# Designing a nanobody against a molybdopterin synthase sulfur carrier subunit

The target is the molybdopterin synthase sulfur carrier subunit from Chloroflexota: MQITVRLAEPFWRSVGQRNLELELAEGARVADLLTVLHQRYPALVKEFTETPPHVFVGEREVTPETPLTDGGRVHLVWPIAGGSTQDD

The starting nanobody, numbered sequentially along its chain: EVQLVESGGGLVQTGDSLRLSCAASGSISSDSSMAWFRQAPGKQRELVARVFDPGLTNYADFAKVRFTISRDTAKQTVYLQMSSLRPEDTAVYYCAVSAGRRVYWGQGTQVTVSS

Predicted complex (target, then binder):
């Protein structure tokens, strides 16, 4: 299945592009997407370790366990307040 | 390099509406995040709302129904529309902007809601 990923600032600077097109296995979840991103874009490993991104599918914030659908649009955003452990 | 100026605070009564504004000076990317936080006396600063490019938002549970965050990208300005204000909303409201990996904070604007 095809997934469009948008990297917000500062994440896109480590990769050099804001929008990525990725092919994932059917039944893939957000966690699987993050694994593929780390494999294809090693610079993101450090970025996401220092500041775990908040992840949106469409307009809804989601978790690593959330299933993805074909043609889905995923946003990875940098949360102000250093990734507080409180729910948003 | 980035300076934030909040405005729109004041003393209001329960049930009133109030609109906060925060203008950022300096160079920020159109995809920088902007947010409102608040700090009531004796409490820790807490999230009210964030806005991300292209208009994605998240809200604290207490704000989800009564508050609306919005952004004017051309003016580098974030707004917080507050409705049905309650005494519990009394706090200093701070705007925040990310630029790179830094977060810039305004000095805050006081909102006081009387009974």
């Amino acid at each position: 299945m095809q997934i469009t990923v948008r990297l917000a600032e500062p994440f896109w600077r480590s990769v050099g592009q804001r929008n990525l097109e990725l092919e994932l296995a059917e039944g893939a979840r957000v966690a699987d997407l993050l694994t593929v991103l780390h494999q294809r874009y090693p610079a993101l490993v450090k970025e996401f370790t220092e500041t775990p991104p908040h992840v949106f599918v469409g307009e809804r914030e989601v978790t690593p366990e959330t299933p993805l659908t074909d043609g889905g649009r995923v946003h990875l955003v940098w949360p102000i307040a250093g990734g507080s452990t409180q729910d948003d | 390099e980035v300076q934030l100026v909040e405005s729109g605070g004041g003393l209001v009564q329960t049930g009133d509406s109030l609109r906060l504004s925060c203008a950022a000076s300096g160079s920020i990317s159109s995809d920088s995040s902007m947010a409102w936080f608040r700090q009531a006396p004796g409490k820790q600063r807490e999230l009210v709302a964030r806005v991300f490019d292209p208009g994605l938002t998240n809200y604290a549970d207490f704000a989800k129904v009564r508050f609306t965050i919005s952004r004017d990208t051309a003016k580098q300005t974030v707004y917080l529309q507050m409705s049905s204000l309650r005494p519990e909303d009394t706090a200093v409201y701070y705007c925040a902007v990310s630029a790179g990996r830094r977060v810039y904070w305004g000095q805050g604007t006081q909102v006081t809601v009387s009974s």

All structures and binding effects here are model predictions, and experiments might show something different.

## 1. Leucine 56 in CDR2

Does p.Leu56Ile weaken or strengthen binding to the target?

Prediction: It weakens binding, so the starting design remains the running best. The binder's Leu56 rests against the target's Phe56, Glu59 and His75. Isoleucine branches closer to the backbone and may fit poorly here, but the candidate cannot be placed reliably enough to tell.

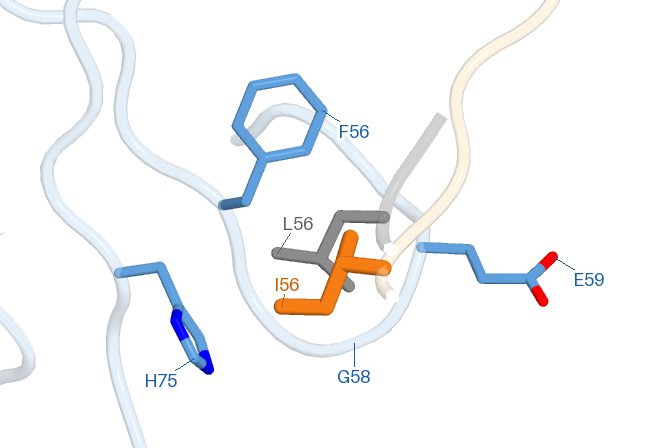
The site of p.Leu56Ile with target Phe56, Glu59 and His75; in close-ups, the old side chain is gray, the new one orange and target residues blue. In every panel, a dashed line is a polar contact in that particular model; only those that persist from model to model count as bonds in the text.

## 2. Arginine 50 in CDR2

What is the expected binding outcome of p.Arg50Val relative to the running best?

Prediction: Likely impaired. Arg50 lies against target Pro79 and hydrogen-bonds to the backbone of target Ile80. Valine, short and nonpolar, only grazes Ile80, suggesting that this position needs reach. Binder Trp105 picks up target Gly82, while binder Ala96 loses Ile80.

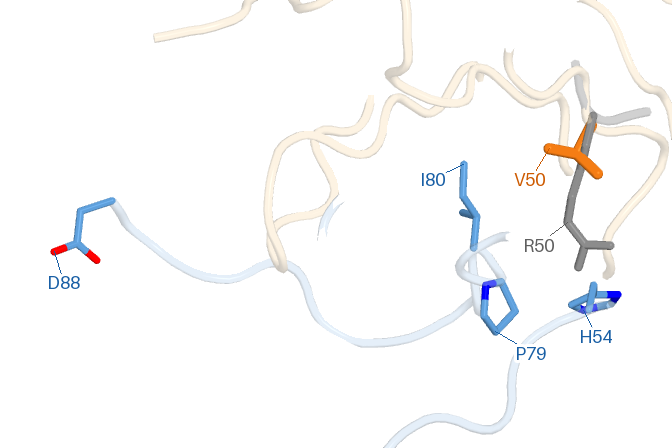
The site of p.Arg50Val with target His54, Pro79 and Ile80.

## 3. Glycine 100 in CDR3

How would you describe the impact of p.Gly100His on binding?

Prediction: Positive, most likely, and this candidate becomes the running best. Gly100 makes a backbone hydrogen bond to target Glu9, whereas histidine has no lasting target contact, so the benefit is probably indirect.

Binder Ser29 now meets Glu9, and binder Arg50 trades the target's Ile80 backbone for a hydrogen bond to target His54 and packing on target Phe56. Binder Ser33 loses its hold on target Trp78 and Ile80. Replacing flexible glycine may reshape the loop and alter how the nanobody sits.

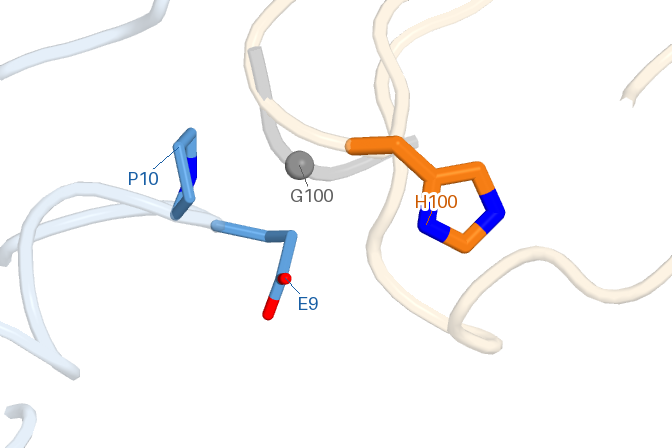
The site of p.Gly100His with target Glu9 and Pro10.

## 4. Arginine 50 in CDR2

Is binding stronger or weaker with p.Arg50Asn?

Prediction: Weaker. In the running best, Arg50 engages target His54 and Phe56 and forms a salt bridge with target Glu61. Asparagine instead contacts target Pro79 and the Ile80 backbone, and the binder shifts position. Like valine, it lacks arginine's length and charge, which together seem to suit this site.

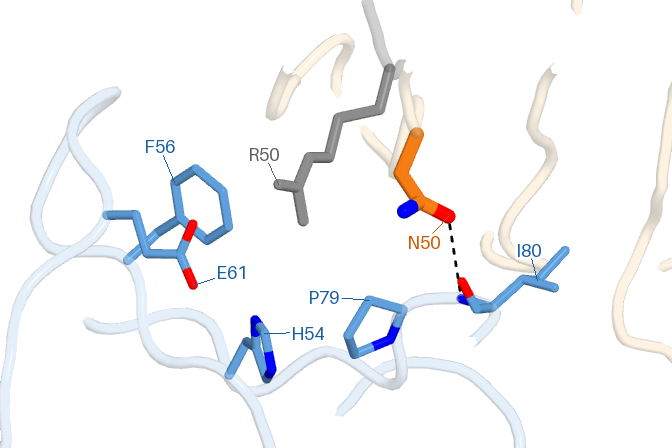
The site of p.Arg50Asn with target His54, Phe56, Glu61, Pro79 and Ile80.

## 5. Serine 33 in CDR1

How is p.Ser33Tyr expected to bind compared with the running best?

Prediction: Likely less well. Ser33 only brushes target Val77 and Ile80, while tyrosine packs along Val77, Trp78, Pro79 and Ile80. Binder Ala96 also regains Ile80. A ring looks well suited to this hydrophobic stretch, so the contacts do not explain the setback.

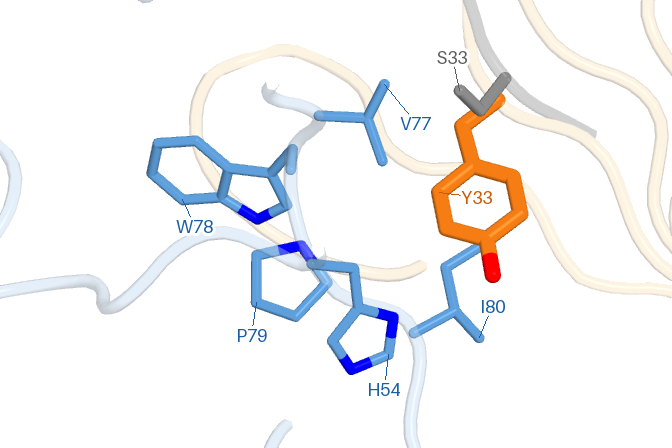
The site of p.Ser33Tyr with target Val77, Trp78, Pro79 and Ile80.

## 6. Serine 98 in CDR3

What impact does p.Ser98Trp have on binding?

Prediction: Strongly negative, most likely. Ser98 nestles against target Trp78 and Ile80, but tryptophan keeps only Trp78. Binder Arg50 gains Ile80 and loses its salt bridge to target Glu61, and binder Ser29 and Phe37 lose contacts too. The bulky ring may disturb the fit well beyond its own position.

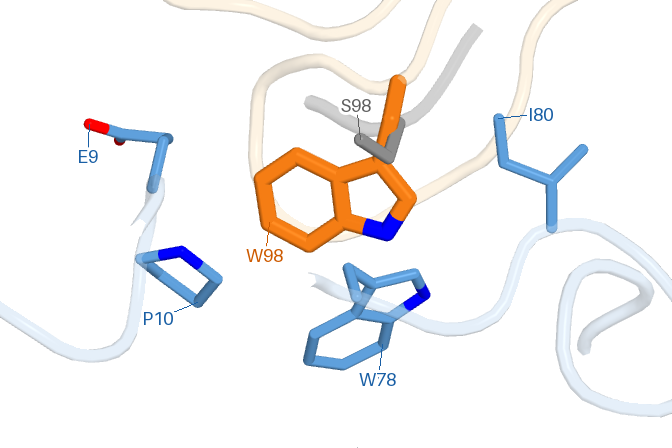
The site of p.Ser98Trp with target Trp78 and Ile80.

## 7. Arginine 101 in CDR3

Does p.Arg101Gln strengthen or weaken binding?

Prediction: It weakens binding considerably. Arg101 lies against target Pro10 and Trp78 and forms a salt bridge with Glu47, on a target helix. Neutral glutamine preserves the packing but loses the bridge, which points to the charge pair as the important feature.

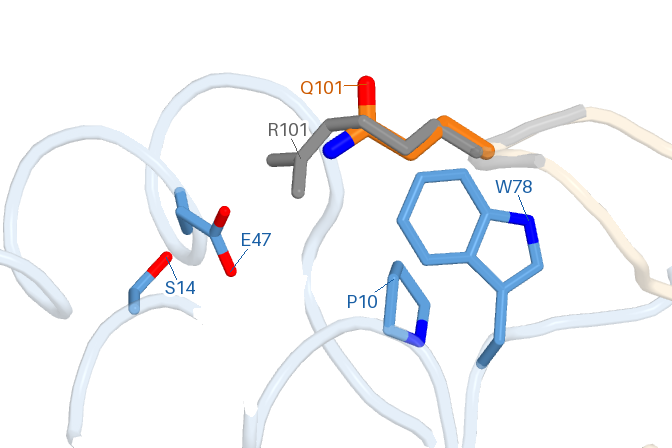
The site of p.Arg101Gln with target Pro10, Glu47 and Trp78.

## 8. Phenylalanine 52 in CDR2

Relative to the running best, what binding outcome is expected for p.Phe52His?

Prediction: Likely much impaired. Phe52 covers Phe56, His75 and Val77 on the target's strands. The smaller, more polar histidine keeps Phe56 and Val77 but misses His75, and probably suits this largely hydrophobic patch less well. Binder Arg50 also leaves target Phe56, and binder Thr57 loses its hydrogen bonds to target Glu59.

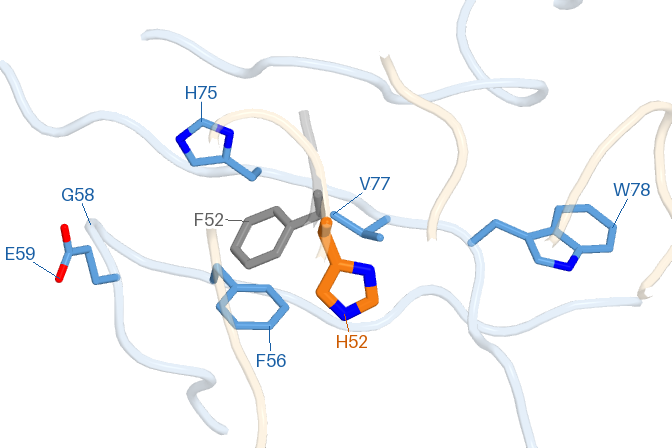
The site of p.Phe52His with target Phe56, His75 and Val77.

## 9. Phenylalanine 52 in CDR2

How would you describe the effect of p.Phe52Tyr on binding?

Prediction: Negative, most likely. Tyrosine keeps target Phe56 and Val77 and adds a hydrogen bond to target His54, but loses His75. Meanwhile, binder Arg50 gives up target His54, Phe56 and Glu61 and returns to the Ile80 backbone. The new hydroxyl may be competing with that arginine.

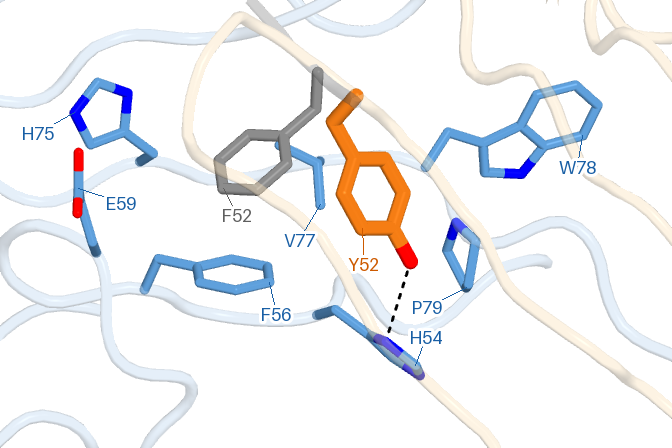
The site of p.Phe52Tyr with target His54, Phe56, His75 and Val77.

## 10. Asparagine 58 in CDR2

Does p.Asn58Asp weaken or strengthen binding?

Prediction: It weakens binding sharply. Asn58 touches target Phe56 and hydrogen-bonds to the backbone of target Glu59. Aspartate has nearly the same shape, yet loses both contacts and puts a negative charge near target Glu61. Repulsion is a plausible cause, and binder Arg50 loses its hold on Glu61, His54 and Phe56 as well.

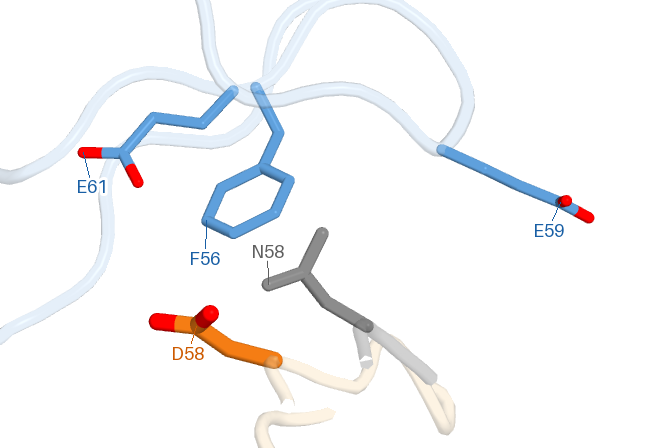
The site of p.Asn58Asp with target Phe56, Glu59 and Glu61.

## 11. Proline 54 in CDR2

What is expected of p.Pro54Ser relative to the running best?

Prediction: Binding is likely far poorer. Pro54 only skims target Arg6 and His75, and the serine candidate has no dependable modelled position on the target. Proline restricts the backbone, so it may serve to hold CDR2 in shape, though the contacts cannot confirm this.

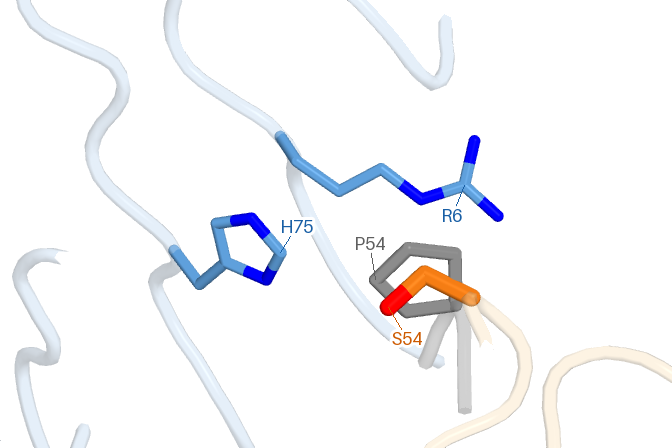
The site of p.Pro54Ser with target Arg6 and His75.

## 12. Arginine 101 in CDR3

What is the impact of p.Arg101Gly on binding?

Prediction: Very negative, most likely. Without a side chain, the position loses target Glu47 and Pro10 and retains only a glancing contact with target Trp78. Binder Arg50's salt bridge to target Glu61 also disappears. As with glutamine, the missing charge probably matters, and here the packing goes too.

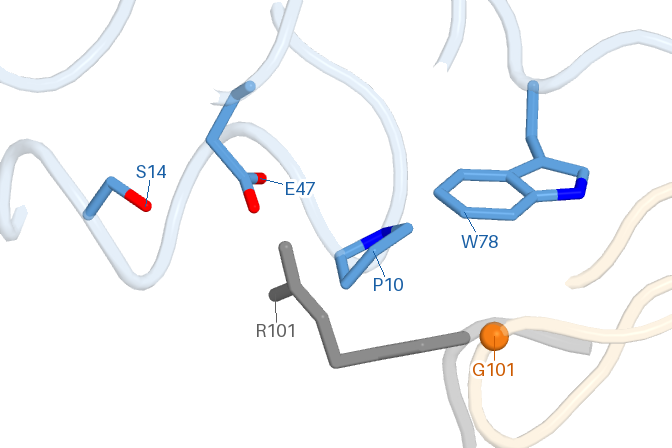
The site of p.Arg101Gly with target Pro10, Glu47 and Trp78.

## 13. Arginine 101 in CDR3

Does binding strengthen or weaken with p.Arg101Phe?

Prediction: It weakens. The ring packs against target Pro10, Arg13, Glu47 and Trp78 but cannot form a salt bridge, and binder Arg50 loses its hydrogen bond to target His54. The broader packing may explain why the penalty is smaller than with glutamine or glycine.

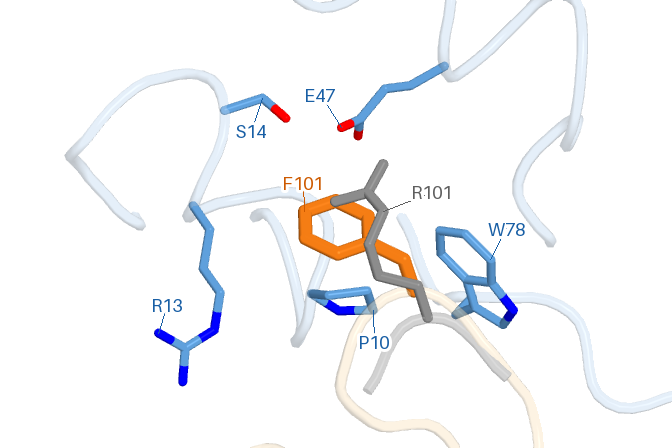
The site of p.Arg101Phe with target Pro10, Arg13, Glu47 and Trp78.

## 14. Phenylalanine 52 in CDR2

What binding outcome is expected for p.Phe52Leu against the running best?

Prediction: Likely impaired. Leucine stays on target Phe56 and Val77 but misses His75, and binder Arg50 comes off Phe56. Histidine and tyrosine share both losses, suggesting that phenylalanine's particular shape matters along with its hydrophobicity.

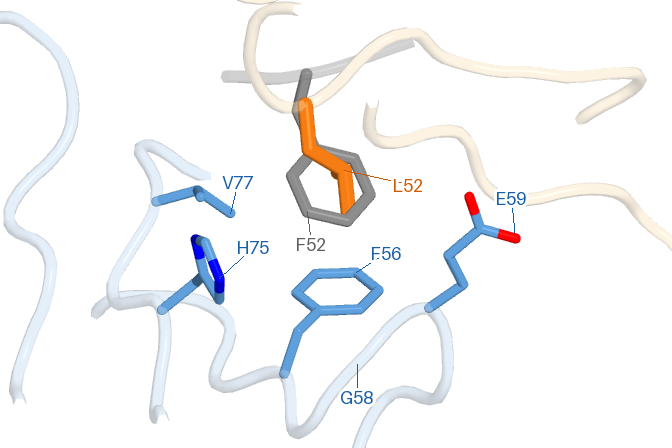
The site of p.Phe52Leu with target Phe56, His75 and Val77.

## 15. Valine 97 in CDR3

How would you describe the impact of p.Val97Ala on binding?

Prediction: Positive, most likely. This candidate, which also carries p.Gly100His, becomes the running best. Valine and alanine both make only marginal contact with target Ile80, and the contact gained is over in CDR2, between binder Pro54 and target Arg6. A smaller residue may let the nanobody settle differently, but the contacts offer no direct explanation.

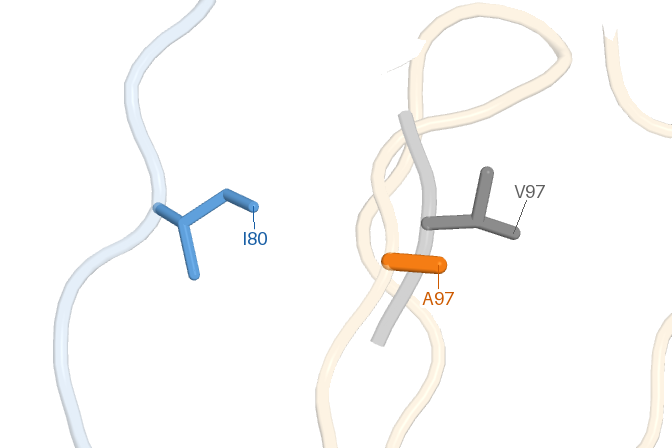
The site of p.Val97Ala with target Ile80.

## 16. Arginine 101 in CDR3

With Ala97 in place, does p.Arg101Phe weaken or strengthen binding?

Prediction: It weakens binding greatly. Phenylalanine again gives up the salt bridge to target Glu47, and this time packs only on target Pro10 and Trp78. Binder Pro54 also loses target Arg6. Having less packing to offset the missing charge may be why the same mutation costs more here.

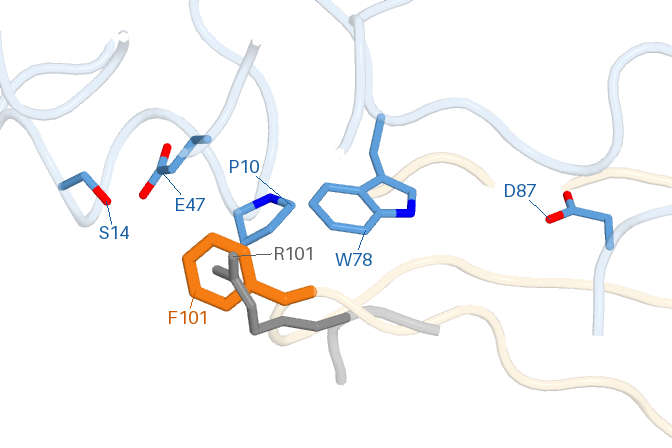
The site of p.Arg101Phe with target Pro10, Glu47 and Trp78.

## 17. Aspartate 53 in CDR2

What is the expected outcome of p.Asp53Gly relative to the running best?

Prediction: Binding is likely impaired. Asp53 both packs against target Arg6 and forms a salt bridge with it, while glycine scarcely reaches it. Binder Asp31 takes over the charge pairing with Arg6, but apparently does not fully compensate. Glycine may also loosen the loop.

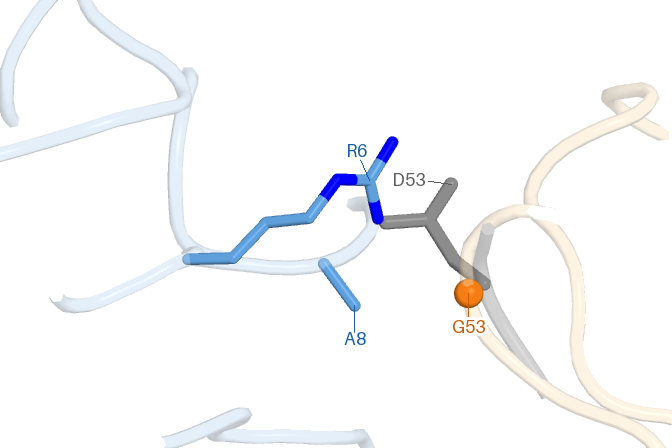
The site of p.Asp53Gly with target Arg6 and Ala8.

## 18. Serine 98 in CDR3

What effect does p.Ser98Tyr have on binding?

Prediction: Strongly negative, most likely. Tyrosine keeps serine's contacts with target Trp78 and Ile80 and adds Glu9 and Pro10. However, binder Arg50 moves from target Phe56 and Glu61 to Pro79 and Ile80, and binder Phe52 loses target His75. As with tryptophan, a large ring here seems to disrupt CDR2's fit.

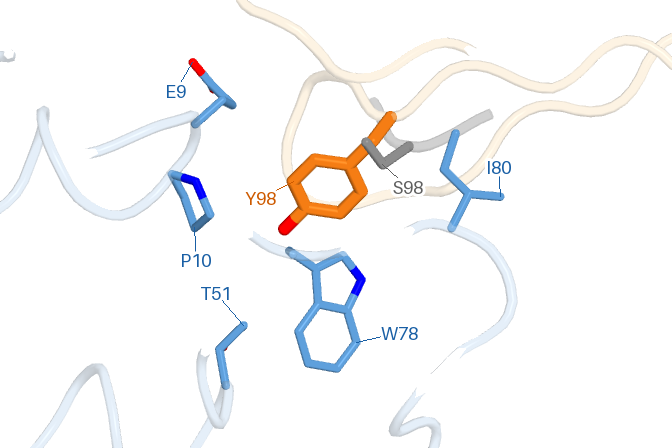
The site of p.Ser98Tyr with target Glu9, Pro10, Trp78 and Ile80.

## The best design

The overall best is candidate 15, which combines p.Val97Ala and p.Gly100His: EVQLVESGGGLVQTGDSLRLSCAASGSISSDSSMAWFRQAPGKQRELVARVFDPGLTNYADFAKVRFTISRDTAKQTVYLQMSSLRPEDTAVYYCAASAHRRVYWGQGTQVTVSS

It is predicted to bind far better than the starting design, with moderate confidence in the modelled interface. Neither new side chain makes a firm target contact, so both probably act indirectly.

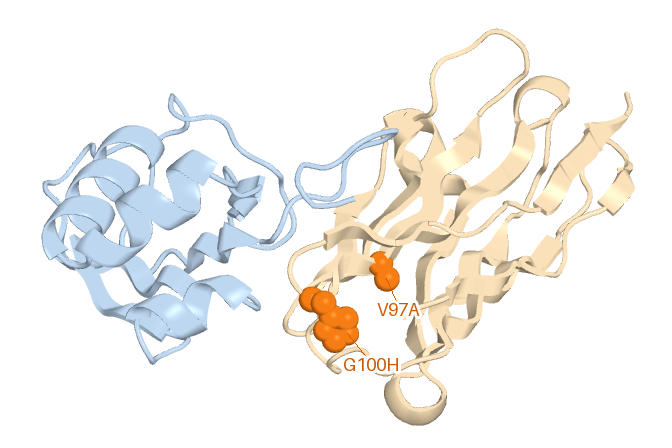
The final complex, with the target pale blue, the binder pale orange and side chains that differ from the start as orange spheres.

## What this target wants from a binder

The predictions favor complementary charges at the binder's Arg101, Arg50 and Asp53, paired respectively with the target's Glu47, Glu61 and Arg6. Every replacement tried at these positions fares worse.

On the target's strands, they favor phenylalanine at binder position 52, spanning target Phe56, His75 and Val77. Around it, the binder does best with rigid Pro54, leucine at 56 and neutral Asn58, which joins Thr57 in hydrogen-bonding to target Glu59. Binder Ala35, Phe37, Val103 and Trp105 supply nonpolar packing along the target's Ile80 to Gly82 stretch, although none is mutated here.

In CDR3, the predictions favor alanine at 97, a small serine at 98 and histidine over glycine at 100. They argue against large rings at binder positions 33 and 98, even when these add contacts, and against a negative charge at 58, beside the target's Glu61.